The target is a viral tail protein.

Target sequence: MSYLNIEKALTKAARSAIGKFPISYVSDEIANTDEIEGFWFKLSNLRAQSNVATMGSKGEDNHPGVFQIDINYPKNLGEGPLLQKADELVKLFPAGASFTSGGQAVKLTGTSVSPTRTVNGFLRVSVSLNYYSRSQRR

Starting minibinder sequence: SIEAVVDRILAAAAAILDDDNDHEPFNDEDGRIDVFKFDEDPKFRVYISSYKGKSGAEIIVPLDDLDGLRAAARAALAEIRANQ

Predicted structure:
Amino acid sequence: MSYLNIEKALTKAARSAIGKFPISYVSDEIANTDEIEGFWFKLSNLRAQSNVATMGSKGEDNHPGVFQIDINYPKNLGEGPLLQKADELVKLFPAGASFTSGGQAVKLTGTSVSPTRTVNGFLRVSVSLNYYSRSQRR
Amino acid sequence: SIEAVVDRILAAAAAILDDDNDHEPFNDEDGRIDVFKFDEDPKFRVYISSYKGKSGAEIIVPLDDLDGLRAAARAALAEIRANQ
């Protein structure tokens, strides 16, 4: 089991889905968002407590969480394109979708979209991916 | 400079080939760059994004074609900066 591989699987899937727009990572942030004149994204991995999936020393453990994609768009350009972008991401991340890194599979159980809010000069909507990953207990 | 950024992209690609790391994000002066590969995909993927516009680039190049990666990155950066 690797928390790093879970992080990698989700991050690479999000990077690919977002395309040629800037992404701010918690560990490698965009230095100055005030200069951005279009879409930019922020990724956050909100890991939940691990739990037992199957019993015994050879059983599996479950690693659930929420992977949050914040969509940011200049507020003077309106909410329409922002919500369209959210619709695009929801479509790319349906329940049952699976992503793998380093042999670690991560599966989505659902996706939700937050209300729109203002953050500095941007409108922000968050697309949250509910996920889990299972690993063999050692 | 464009060549400095291209060198950084190639260094990221080399790091991806050489160890467990398969995604190298970094800041450029006017944008973001991500170098990565998916598991079992024999290709590099590079995303170049610009802060000032909607322009950017997606580069997909085989893992064994570092010369191709360098040329594509150079061309993409030149085009993006010319259009900003």

Every structure and binding outcome described here was computed, and none was measured.

Asp18→Asn + Asp39→Glu, applied to the starting binder, yielded a much looser predicted binder. Asp18, in the first helix, had made no steady contact, while Asp39, in a loop, had formed a salt bridge with the target's Lys12 and a hydrogen bond to its Gly102 backbone. The variant could not be placed reliably on the target, so its contacts offered no explanation, and the starting design remained the current lead.

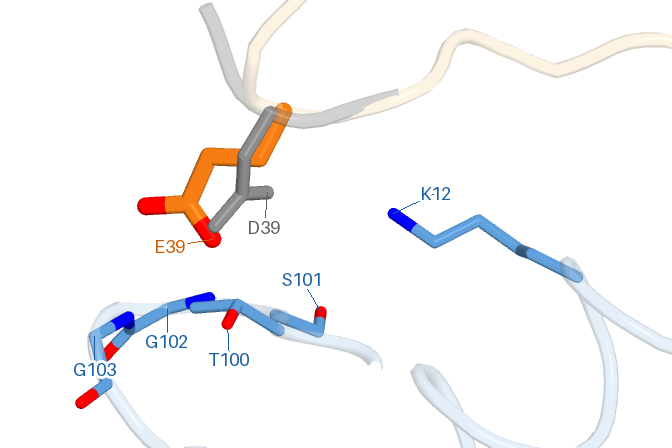
Asp39→Glu near target Lys12, Ser101 and Gly102, with the variant laid onto the earlier pose, the old side chain in gray, the new one in orange and target residues in blue. The close-ups each come from a single predicted structure, whose polar contacts are dashed; some don't hold up in repeat predictions, and the text doesn't count them.

The Leu17→Asp + Asp20→Pro variant was predicted to bind far more strongly. Binder position 17 made no steady contact in either form, and position 20 kept its backbone hydrogen bond to target Lys8. Elsewhere, binder Asn27 settled against target Ile30 and Ala31, and binder Phe36 reached target Thr11, although some packing on target Lys12 and Ser16 disappeared. Proline may have stiffened its loop in a useful shape, but neither substitution was tested alone. This variant became the current lead.

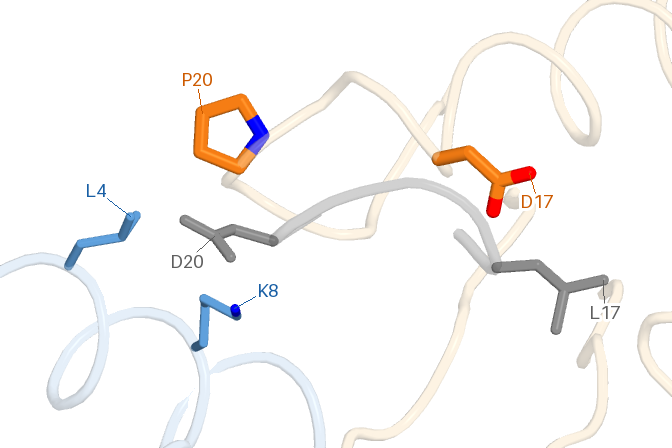
Leu17→Asp + Asp20→Pro, shown with target Leu4 and Lys8.

Pro20→Asp + Tyr51→Leu was strongly unfavorable for predicted binding. Binder position 20 lost its hydrogen bond to target Lys8. The binder's Tyr51, in a loop, had rested against target Pro22, Ile30, Glu35 and Ile36 while bonding backbone to backbone with Glu37. Leucine instead met target Asp28 and Ala31, suggesting a shifted fit. Neither substitution was kept.

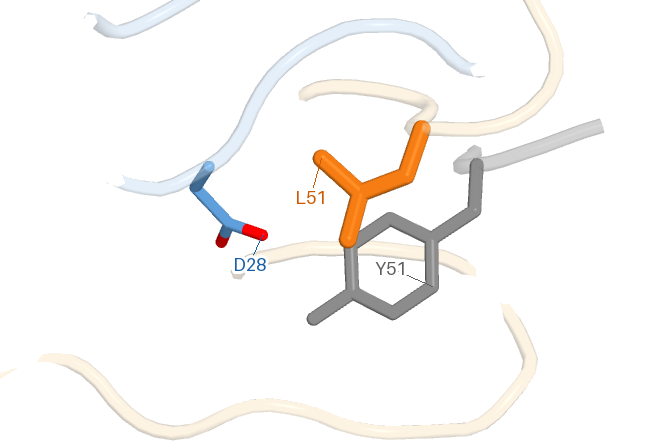
Tyr51→Leu beside target Asp28, with the old binder laid onto the new pose.

Modelled engagement of the target by the Asp34→Pro + Tyr51→Phe variant waned sharply. Asp34, in the binder's second strand, had formed a salt bridge with target Arg15 and a hydrogen bond with target Tyr25. Proline can supply neither and tends to disrupt strands, whereas phenylalanine only removes tyrosine's hydroxyl. That made proline the likelier culprit, but no trustworthy complex emerged to show what happened, and the current lead stood.

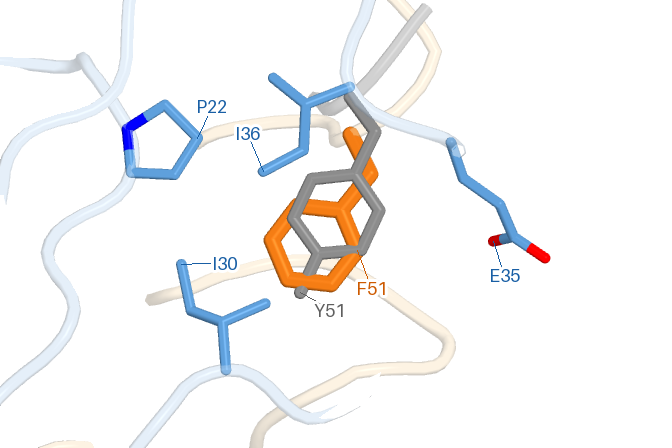
Tyr51→Phe among target Pro22, Ile30, Glu35 and Ile36.

Swapped into the current lead, Asp34→Glu boosted predicted binding. Glutamate preserved both the salt bridge to target Arg15 and the hydrogen bond to target Tyr25. Binder Ser49 gained a hydrogen bond to the backbone of target Phe21, and the backbone of binder Lys54 gained one to target Lys20, while binder Pro25 came off target Tyr25. The same charge on a longer side chain plausibly let the neighboring structure settle better. Glu34 was carried forward.

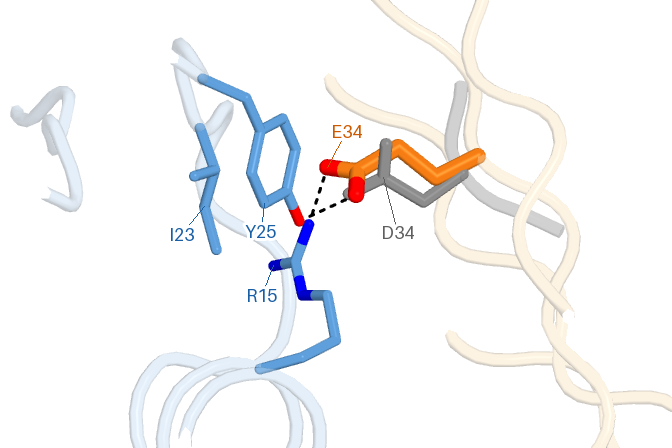
Asp34→Glu with target Arg15, Ile23 and Tyr25.

Phe38→Asp + Asp39→Glu yielded a binder predicted to be about equivalent to the current lead. Binder position 38, on the second strand, traded packing against target Lys12 for a salt bridge with it, and Glu39 retained the hydrogen bonds to target Ser101 and Gly102. Lysine offers both a greasy stem and a charged tip, so one interaction may have compensated for the other. The pair was not adopted.

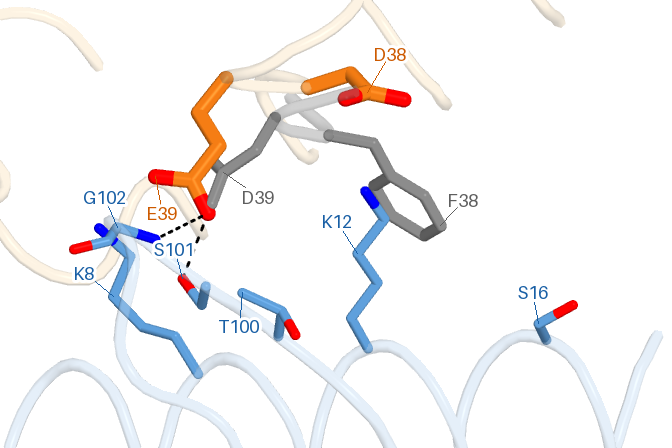
Phe38→Asp + Asp39→Glu near target Lys12, Ser16, Ser101 and Gly102.

The Phe38→Trp + Ala75→Glu variant was expected to bind more strongly. Tryptophan lay against target Lys12 as phenylalanine had, and binder Asp22 gained packing against target Lys8. Position 75, in the binder's second helix, made no lasting contact before or after. A broader ring may cover the lysine's stem better, though the credit could not be divided between the substitutions. Both joined the current lead.

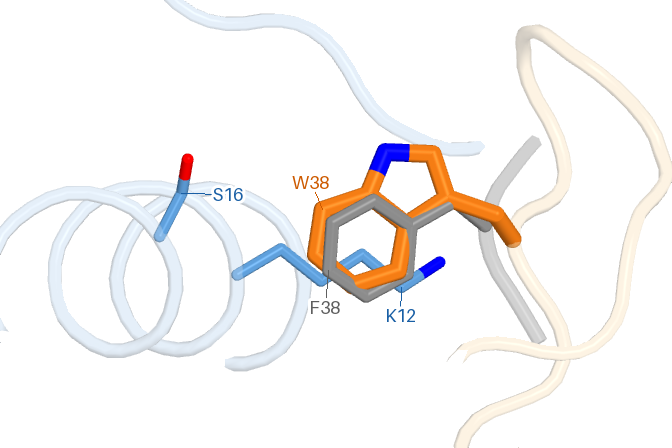
Phe38→Trp beside target Lys12 and Ser16.

Arg32→Pro + Glu40→Tyr was highly unfavorable for computed binding. Arg32, on the binder's second strand, had formed a salt bridge with target Asp28, hydrogen-bonded to the target backbone at Ile23 and Asp28, and leaned on target Pro22 and Ile30. Proline kept only the Pro22 contact, and binder Asn27 also let go of target Glu29 and Ile30. Binder position 40 merely grazed the target either way, so losing the arginine seemed the likelier cause. The variant was dropped.

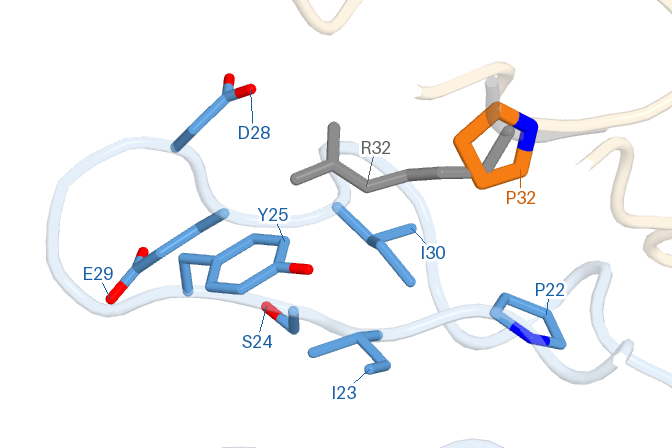
Arg32→Pro with target Pro22, Ile23, Asp28 and Ile30.

Predicted engagement by the Ile48→Arg + Gly53→Asp variant fell steeply. Binder Ile48, in the third strand, had only brushed target Lys20, and binder Gly53, in a loop, had no steady partner. The new charges might have disturbed the binder's own fold, but without a dependable pose the contacts could not say. The current lead was unchanged.

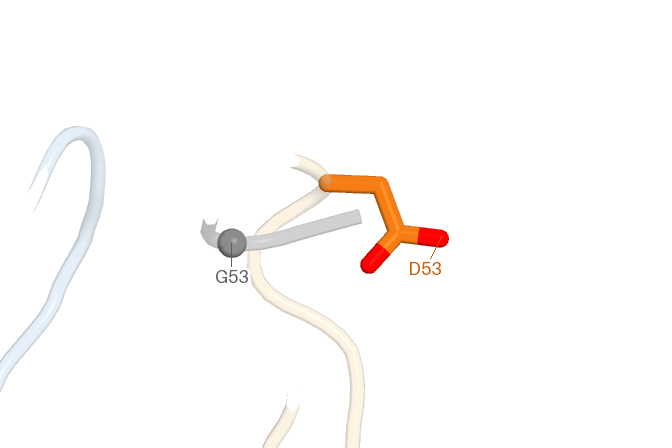
Gly53→Asp, with the variant laid onto the earlier pose and no target residue close enough to draw.

Introduced into the current lead, His23→Ile + Tyr47→Gln severely impaired modelled binding. Isoleucine, on the binder's first strand, still touched target Tyr25, and glutamine, on the third, touched target Lys20 as well as tyrosine's partner, Arg15. However, binder Phe36 lost its packing against target Thr11 and Lys12, and binder Ser49 lost its hydrogen bond to target Phe21. New contacts around target Ile23 and Tyr25 apparently did not compensate, and the pair was discarded.

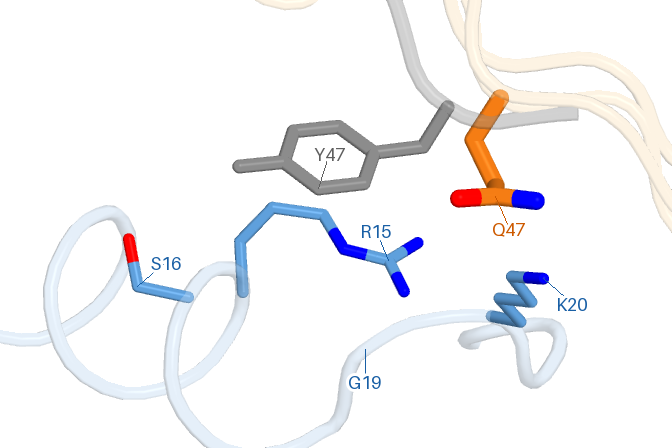
Tyr47→Gln near target Arg15, Ser16, Gly19 and Lys20.

Tyr47→Asp yielded a far looser binder in the prediction. Aspartate formed a salt bridge with target Arg15 where the ring had lain against it, yet binder Phe36 again parted from target Thr11 and Lys12, and binder Ser49 lost its bond to the target's Lys20 backbone. The ring's broad surface seemed to support the surrounding interface in a way that a complementary charge could not. Tyr47 stayed.

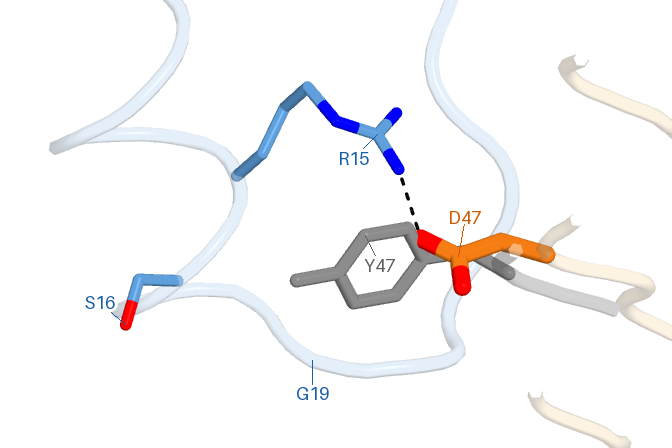
Tyr47→Asp beside target Arg15, Ser16 and Gly19.

The Tyr47→Glu variant was predicted to bind much less strongly. It removed the ring that had covered target Arg15, and no convincing bound arrangement was found, leaving its new contacts unknown. Extra length did not rescue an acid at this position, consistent with a need for aromatic packing. The current lead held.

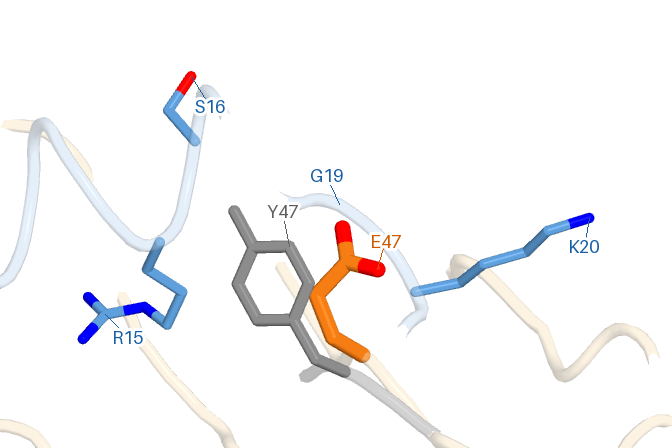
Tyr47→Glu with target Arg15, Ser16, Gly19 and Lys20.

Pro20→Asp + Asp39→Glu was very unfavorable for predicted binding. Target Lys8 lost its hydrogen bond with binder position 20 and its salt bridge with binder Asp22. Glu39 held on to target Gly102 but released Ser101 and Lys12, and that lysine paired with binder Glu40 instead. Glu39 had been tolerated alongside Asp38, while both variants that removed Pro20 fared badly, hinting that the proline mattered. Neither substitution went forward.

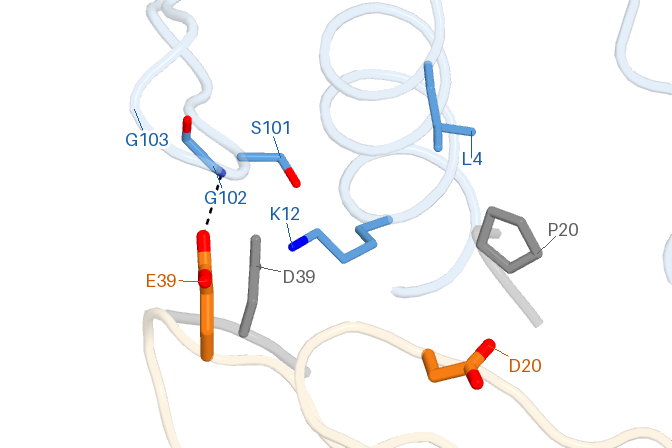
Pro20→Asp + Asp39→Glu with target Leu4, Lys12, Ser101 and Gly102.

Computed engagement by the Tyr51→Gln + Ser55→Asn variant weakened greatly. Glutamine only skimmed target Ile36, giving up tyrosine's fit against the largely nonpolar patch around target Pro22 and Ile30, and the backbone bond to target Glu37 passed to binder Lys52. Binder position 55 lost just a faint contact with target Lys20. The missing ring was the more plausible cause, and the variant was set aside.

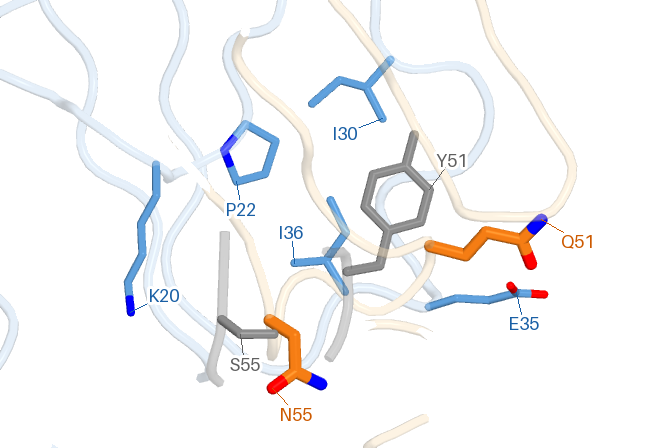
Tyr51→Gln + Ser55→Asn among target Lys20, Pro22, Ile30, Glu35 and Ile36.

Swapped into the current lead, Glu40→Asn impaired predicted binding. This binder loop position went from lightly touching target Thr100 and Ser101 to having no steady partner. Contacts were actually gained elsewhere, so they did not explain the decline. Losing a negative charge near target Lys12 may have contributed. Glu40 was retained.

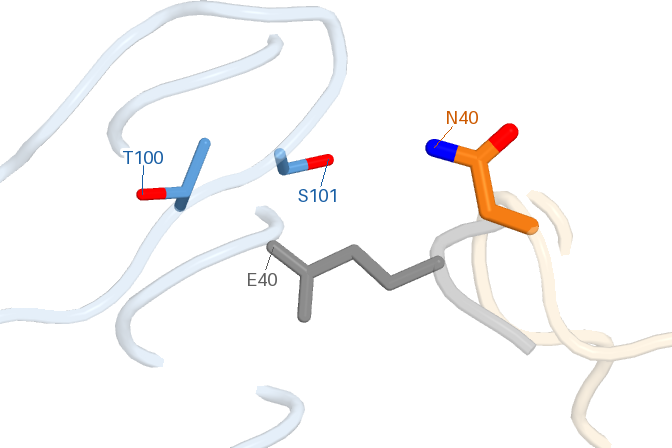
Glu40→Asn near target Thr100 and Ser101.

Asn27→His + Asp39→Pro yielded a much looser modelled binder. Asn27, on the binder's first strand, had hydrogen-bonded to the target's Glu29 backbone and nestled against its Ile30 and Ala31, whereas histidine scarcely reached target Asp28. Pro39 lost aspartate's links to target Lys12, Ser101 and Gly102, although binder Glu40 picked up the lysine. Either loss could have been costly, and the pair was rejected.

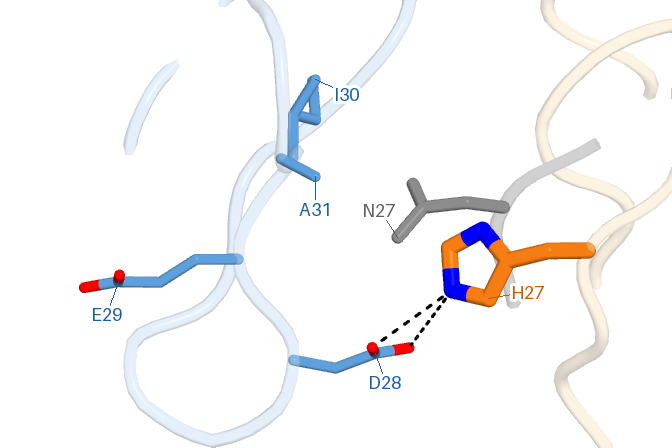
Asn27→His with target Asp28, Glu29, Ile30 and Ala31.

The best design overall carried Leu17→Asp + Asp20→Pro + Asp34→Glu + Phe38→Trp + Ala75→Glu. Its interface was modelled with confidence, and its predicted binding was far better than that of the starting design.

Final sequence: SIEAVVDRILAAAAAIDDDPNDHEPFNDEDGRIEVFKWDEDPKFRVYISSYKGKSGAEIIVPLDDLDGLRAAAREALAEIRANQ

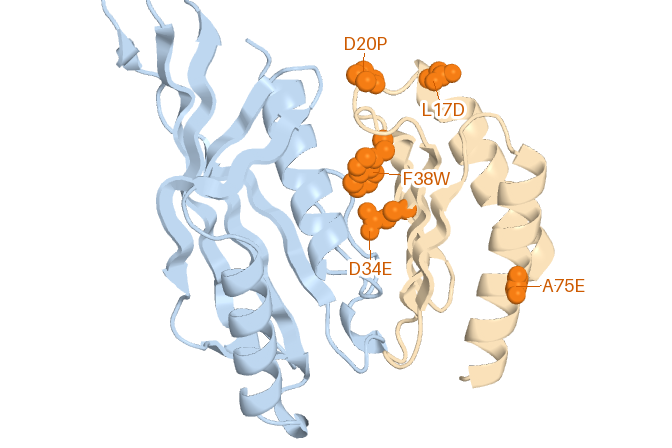
The whole final complex, with the target in pale blue, the binder in pale orange and side chains that differ from the start as orange spheres.

The predictions favored a binder that met the target's positively charged helix with both acids and rings. Binder Asp22, Asp39 and Glu34 paired with target Lys8, Lys12 and Arg15, respectively, with glutamate preferred over aspartate at position 34. Binder Phe36, Trp38 and Tyr47 supplied aromatic surface along the same helix, and Pro20 was associated with the better designs. Against the target's loop residues, the favored binder used Arg32 for charge pairing and backbone hydrogen bonds, the small polar Asn27 and Ser49 for further bonds to the backbone, and Tyr51 to cover the nonpolar patch.

The clearest things to avoid were an acid in place of binder Tyr47, even when it made a salt bridge, and asparagine in place of Glu40. Paired substitutions also argued, less directly, against proline at binder positions 32, 34 or 39, against losing Pro20 or the ring at 51, and against adding charges at 48 and 53.